Engineer: The target is tail completion protein gp17 from Sphingomonadaceae, possibly a single domain of it: MAISAVLRDVLRDADAVQSFVAERVYRDERPQADPLPAIVIQLISDPRPLTFSGPQSLRRAWLTVECLSTSRGEADAIAETVVVEIDGRAVVERPEVESTRIIDVRNDSSRTNGALATTFRTAIDVMVWHYPSN

The starting binder is a 66-residue minibinder: SMDDVSEEELRAFIRFLRRNSGNLNDPVYLEYLIAEYIRQQSEKDPDFDAAFYLDMLEWLRQQAQQ

The predicted pose of the binder on its target:
Amino acid sequence: MAISAVLRDVLRDADAVQSFVAERVYRDERPQADPLPAIVIQLISDPRPLTFSGPQSLRRAWLTVECLSTSRGEADAIAETVVVEIDGRAVVERPEVESTRIIDVRNDSSRTNGALATTFRTAIDVMVWHYPSN
Amino acid sequence: SMDDVSEEELRAFIRFLRRNSGNLNDPVYLEYLIAEYIRQQSEKDPDFDAAFYLDMLEWLRQQAQQ
């Protein structure tokens, strides 16, 4: 299973996240016309280690978790909830994940061409150390 | 090892990328920005270890060929 799909399932299964977005946790992009609030997970890179000699190949993936809402405060609240769910212990309960590290949390907003309302985004950059599946 | 790039270095790198692009989903533009980061850091520090960033570039190039 791809590491971004693992993270999607972690967030989709979390009750606190469901209270904001229900099942609306997507990989890569939010489907056209799907409602906000929502979460979009993007895999930025997941290179294979070429120089490591540990007992098992450990990969480090860079993912972005985008928390989207028509409300600035809701986007921030979703992001805080995501941080609680994925920072350390919550993600460690997946055998393929060794550890996670939240690197940065950033805010922005956009008005999509033709959109009626501003989409507020709180984006979380996270590094995930993980093992490939057998 | 998990720790070949410090948390502080990762944060600086990601902030460099995000200052220059709000959307990192374009792998061609992302590759350009990573190469530019390596160039700038190597200019400042001849001992700059680019291995982490070169691994990212290779992965992005492989994805673009699929």

Where do they meet?

Analyst: The binder's first and third helices lie against target strands carrying Ile44, Trp62, Ile103 and several charged residues, and against the loop around Pro47. All structures and binding effects here are computed estimates that experiments would have to confirm.

Engineer: Binder Arg18 hydrogen-bonds to target Thr64 and pairs with Asp125, but lies against the like-charged Arg106. True or false: R18Y is predicted to bind less tightly than the starting design.

Analyst: False; predicted binding is roughly equal, so the start remains the parent. Tyr18 packs and hydrogen-bonds with Arg106. Relief from repulsion may offset the lost salt bridge and Thr64 bond.

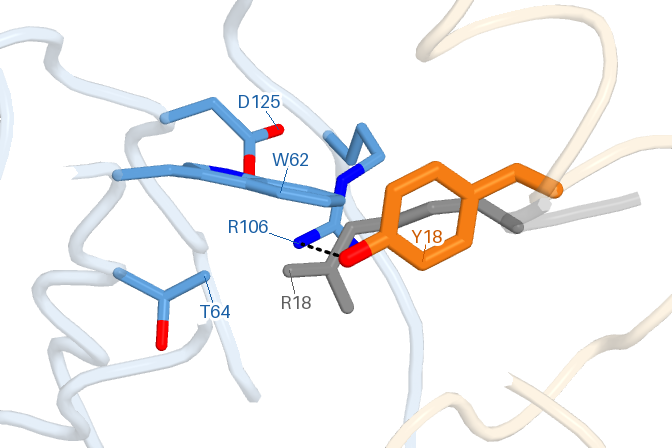
R18Y near target Trp62, Thr64, Arg106 and Asp125, with the old side chain gray, the new one orange and target residues blue. Here and below, any dashes link polar atoms that lie close in one sampled model; the text counts only contacts that most of the models share.

Engineer: Now R18Y+L54Q+D55A. Binder Leu54 has no steady target contact, and Asp55 rests on target Pro47. Is this design predicted to bind more tightly than the parent?

Analyst: Yes, more tightly, and it becomes the parent. Tyr18 again meets Arg106, Gln54 makes no lasting contact, and Ala55 touches both Pro47 and Leu50. Since R18Y alone is neutral, the other changes probably contribute, though their shares are unclear.

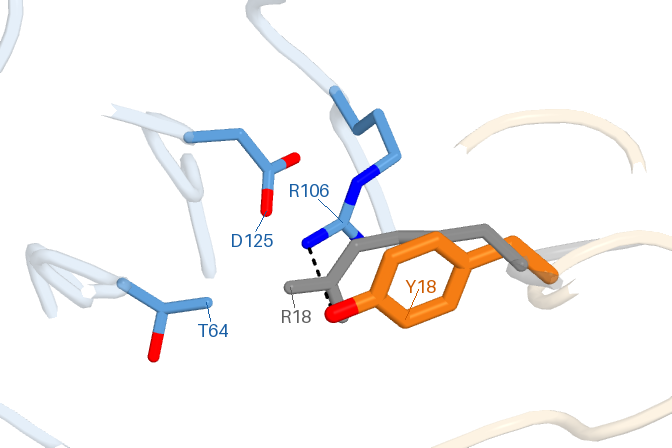
R18Y beside target Thr64, Arg106 and Asp125.

Engineer: In the binder, Asp3 grazes target Arg60 and Trp129, Arg11 bonds to the Ile103 backbone and leans on Asp104, and Phe52 lies against Arg60. Does D3I+R11V+F52Y reduce the predicted hold?

Analyst: Yes, the predicted hold is greatly reduced, with no reliable placement on the target. Valine lacks arginine's reach and charge, which could matter, but no single change can be blamed.

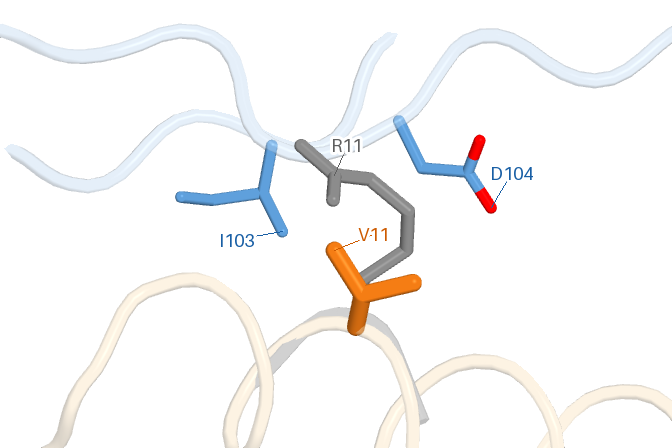
R11V near target Ile103 and Asp104, overlaid on the parent's pose.

Engineer: Binder Glu7 only brushes target residues Arg101 to Ile103, and Arg11 is as before. Tell me what E7D+R11K does to affinity.

Analyst: It raises predicted affinity, and both changes carry forward. Asp7 forms a salt bridge with Arg101, while Lys11 lies against Asp104 without the backbone bond. Binder Asn25 loses a hydrogen bond to target Gln42, and binder Trp59 its packing on Ile44. The new charge pair may outweigh those losses, but neither change appears alone.

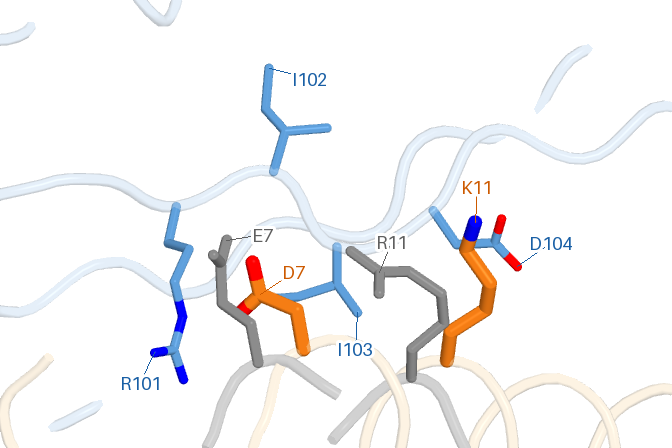
E7D+R11K along target Arg101, Ile102, Ile103 and Asp104.

Engineer: Binder Leu60 hardly reaches target Ile44. True or false: L60F weakens predicted binding.

Analyst: False; it is predicted to bind more tightly and becomes the parent. Phe60 covers Ile44 and Ser45, so the larger ring probably fills space leucine leaves open. Binder Tyr18 gains contacts with target Trp62 and Asp125, and Gln54 with Leu50, although Phe13 leaves Trp62 and Trp59 loses a backbone bond to Asp46.

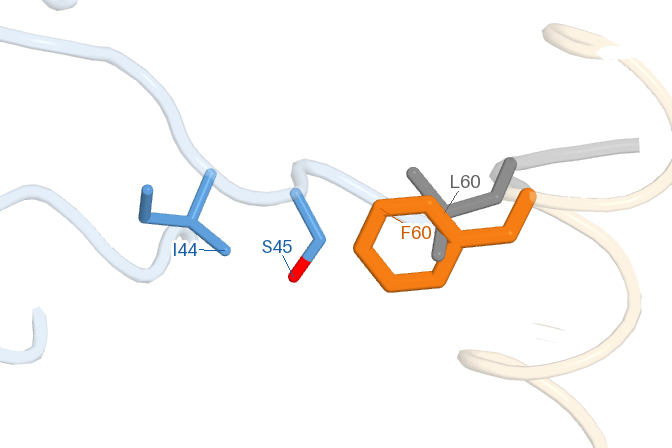
L60F beside target Ile44 and Ser45.

Engineer: Binder Ala55 sits on target Pro47 and Leu50. Does A55D, restoring the original residue, tighten predicted binding?

Analyst: No, it is expected to bind about as tightly, so alanine stays. Asp55 touches Pro47 and Pro49 and pairs with target Arg60, but gives up Leu50. The trade looks even, which cautions against crediting D55A alone for the earlier gain.

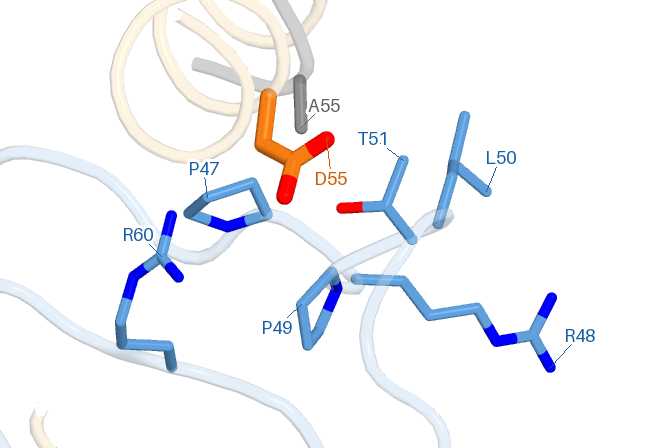
A55D near target Arg60 and the loop from Pro47 to Thr51.

Engineer: Binder Arg15 makes a salt bridge with target Asp104. Does R15D loosen the hold?

Analyst: Yes, the modelled hold is reduced. Asp15 puts a negative charge beside Asp104, probably turning attraction into repulsion. Binder Tyr18 also loses its contacts with Trp62 and Asp125.

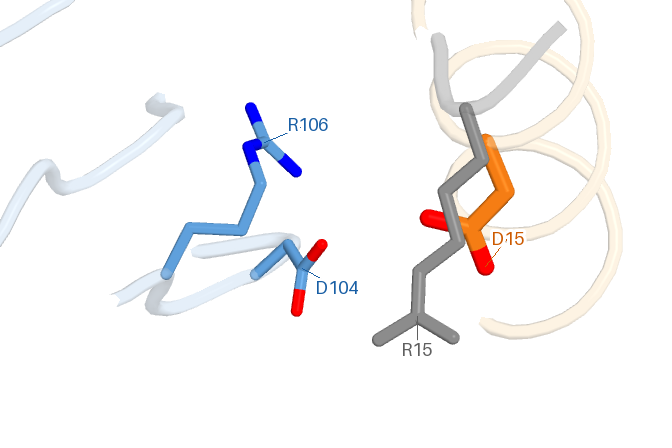
R15D near target Asp104 and Arg106.

Engineer: Binder Tyr18 packs against target Trp62 and Arg106 and hydrogen-bonds to Arg106 and Asp125. Tell me what Y18D does to affinity.

Analyst: It lowers predicted affinity sharply, and no dependable pose emerges. Arginine and tyrosine are both long enough to pack here and can donate hydrogen bonds to Asp125. Aspartate is probably too short, and may repel that carboxylate.

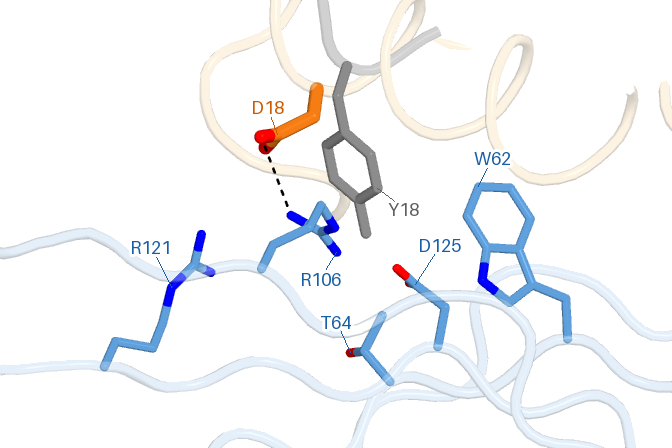
Y18D among target Trp62, Thr64, Arg106, Arg121 and Asp125.

Engineer: Binder Leu10 contacts target Ile103 and Met127, Arg15 pairs with Asp104, and Phe60 covers Ile44 and Ser45. True or false: L10I+R15E+F60Y binds less tightly than the parent.

Analyst: True, it is predicted to bind far less tightly. Ile10 keeps only Ile103, Glu15 faces the like-charged Asp104, and Tyr60 swaps packing for a hydrogen bond to the Ile44 backbone. Binder Trp59 loses its own bond to that backbone, and Tyr18 loses Trp62 and Asp125. The charge reversal echoes R15D, but any of the three changes may contribute.

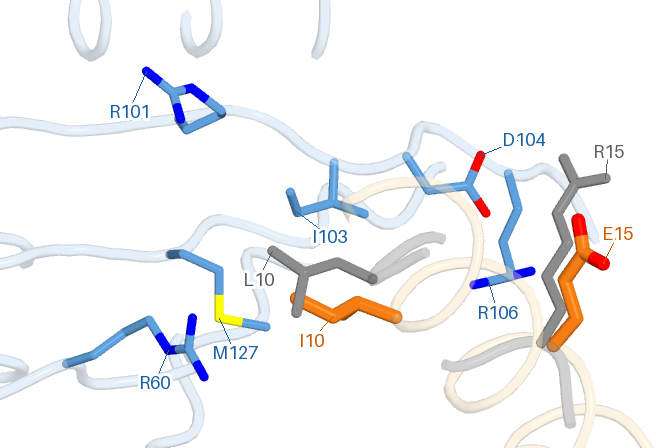
L10I+R15E near target Arg101, Ile103, Asp104, Arg106 and Met127.

Engineer: Next is M2I+A51W+W59S. Binder Met2 rests on target Leu58, Glu98 and Trp129, and Ala51 skims Leu50. Binder Trp59 spans Leu43 and Ser45 to Pro47, and bonds to the Ile44 backbone. Is predicted binding tighter?

Analyst: No, it is far weaker, and the binder's position becomes uncertain. Shrinking Trp59 to serine would remove a broad contact surface, though the branched Ile2 or bulky Trp51 could also be responsible.

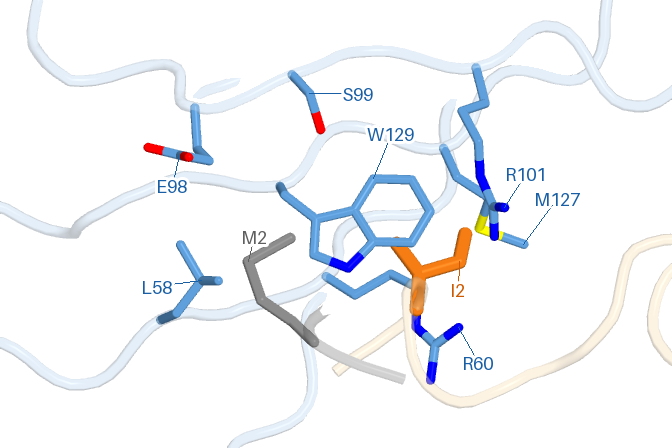
M2I near target Leu58, Glu98 and Trp129, overlaid on the parent's pose.

Engineer: Binder Leu24, in a loop, touches target Ile44 and Trp62. Does L24I reduce the hold?

Analyst: Yes, the computed hold is reduced. Ile24 touches the same two residues, so the contacts don't explain it. Branching nearer the backbone may suit this loop less well.

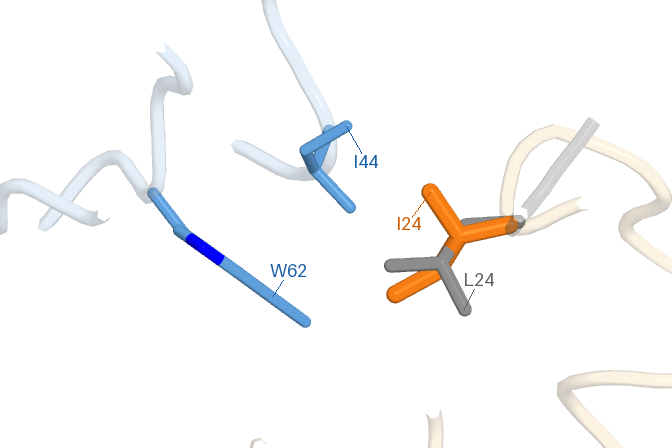
L24I beside target Ile44 and Trp62.

Engineer: Binder Ile14 nestles against target Trp62, Ile103 and Asp125. Tell me what I14M does to affinity.

Analyst: It raises predicted affinity, making this design the parent. Met14 keeps all three contacts and adds Met127, probably because its longer, flexible chain reaches further across this largely nonpolar patch. Binder Leu10 loses Met127 while Phe52 gains it, and Asp7 and Tyr18 add packing on Ile103 and Asp125, respectively.

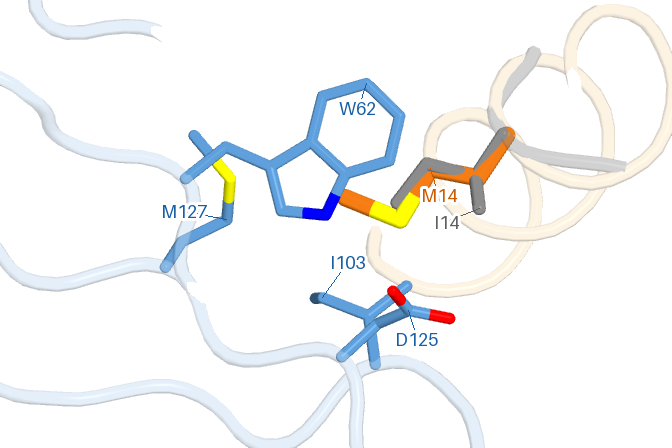
I14M among target Trp62, Ile103, Asp125 and Met127.

Engineer: Binder Ser6 makes only glancing contact with target Arg101. True or false: S6T weakens binding.

Analyst: False; predicted binding is roughly equal, and serine stays. Thr6 is just as marginal to Arg101, so its extra methyl group seems to add little.

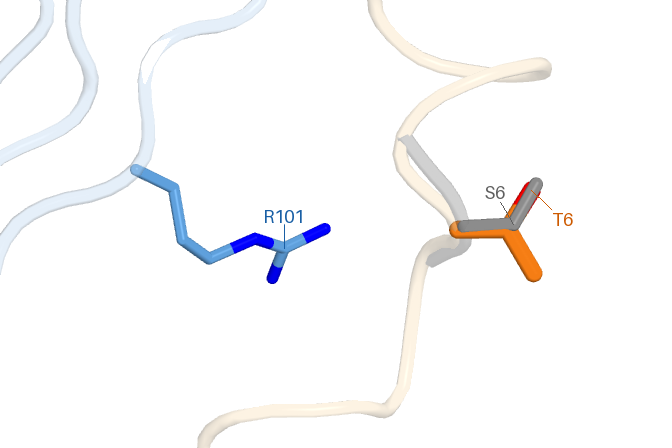
S6T near target Arg101.

Engineer: Binder Met56 lies on target Trp62. Does M56N bind more tightly than the parent?

Analyst: No, far less tightly by prediction, with no trustworthy pose. A shorter, polar amide is probably a poor replacement for methionine against that aromatic ring.

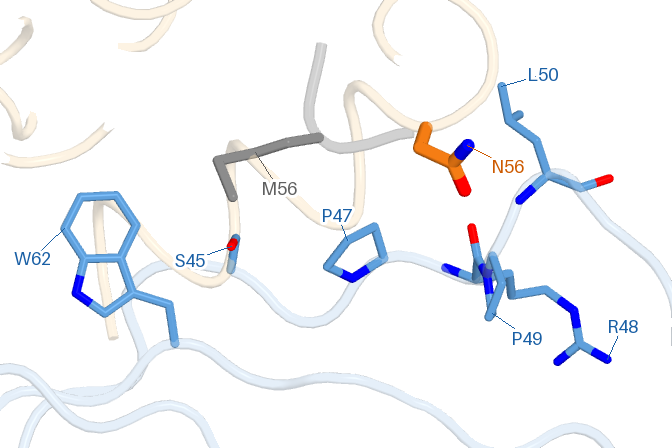
M56N near target Pro47, Leu50 and Trp62, overlaid on the parent's pose.

Engineer: Binder Trp59 now lies along target Ser45, Asp46 and Pro47. Does W59Y loosen the hold?

Analyst: Yes, the expected hold is reduced. Tyr59 meets the same three residues, so no lost partner accounts for it. Its smaller ring may cover them less fully.

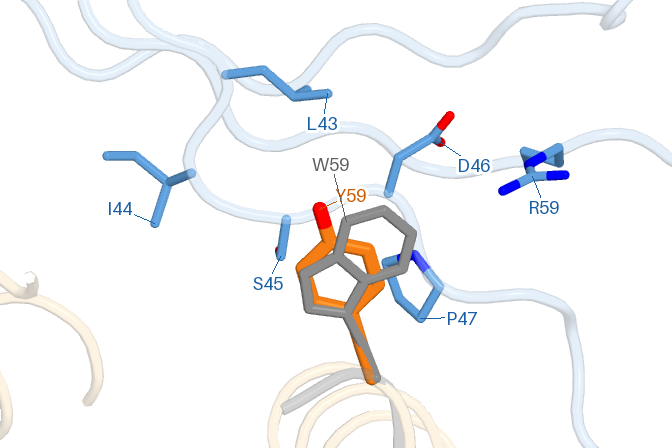
W59Y along target Ser45, Asp46 and Pro47.

Engineer: Binder Arg19 has no lasting target contact, while Met56 and Trp59 sit as just described. Tell me what R19A+M56N+W59Y does to affinity.

Analyst: It lowers predicted affinity greatly, leaving no clear pose. M56N alone does as much, and W59Y is also unfavorable, so this reveals little about R19A.

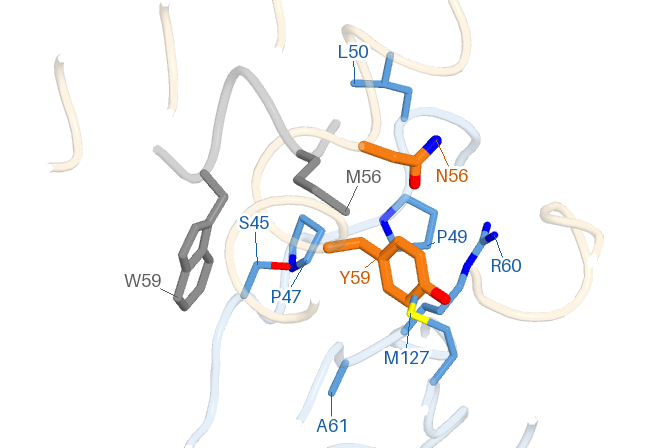
M56N+W59Y near target Ser45, Pro47, Leu50 and Arg60, overlaid on the parent's pose.

Engineer: Binder Leu30, on the second helix, has no steady contact with the target. True or false: L30M weakens binding.

Analyst: False; modelled binding is roughly equal, and leucine stays. Met30 also remains off the interface, which likely explains the indifference. Binder Val5 loses a backbone bond to target Arg101 at no evident cost.

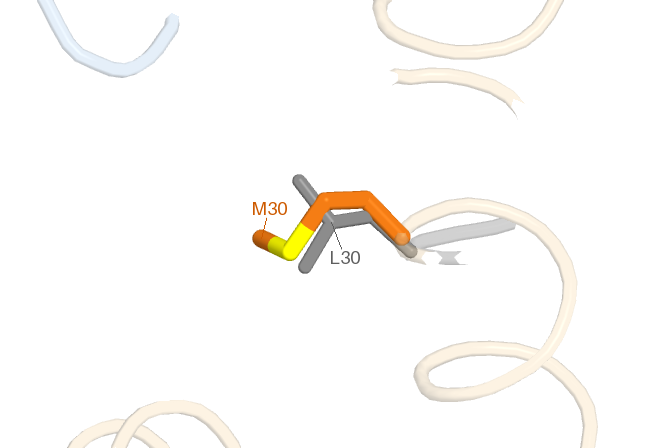
L30M, with no target residue close enough to draw.

Engineer: Which design is best overall?

Analyst: The one carrying E7D+R11K+I14M+R18Y+L54Q+D55A+L60F. It is predicted to bind far better than the start, with a confidently modelled interface. Its sequence is: SMDDVSDEELKAFMRFLYRNSGNLNDPVYLEYLIAEYIRQQSEKDPDFDAAFYQAMLEWFRQQAQQ

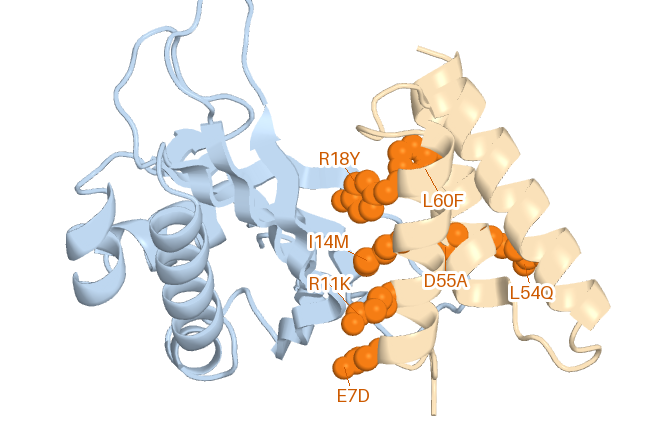
The final complex, with the target pale blue, the binder pale orange and side chains that differ from the start as orange spheres.

Engineer: What does this target want from a binder?

Analyst: The predictions favor nonpolar cover for target Trp62, Ile103 and Met127. Binder Met14 reaches all three, Leu10 adds to Ile103, and Leu17, Leu24 and Met56 gather on Trp62. Along target Ile44 to Pro47, they favor large aromatics, namely binder Trp59 and Phe60.

Around that core, the favored design matches charges: binder Asp7 faces target Arg101, and Lys11 and Arg15 face Asp104. Binder position 18 suits a long hydrogen-bonding side chain, such as tyrosine, that reaches Arg106 and Asp125. Positions 6, 30 and 55 tolerate the alternatives tried.

In the binder, the predictions argue against an acid at 15 or 18, a short polar residue at 56, a smaller ring at 59 and isoleucine at 24.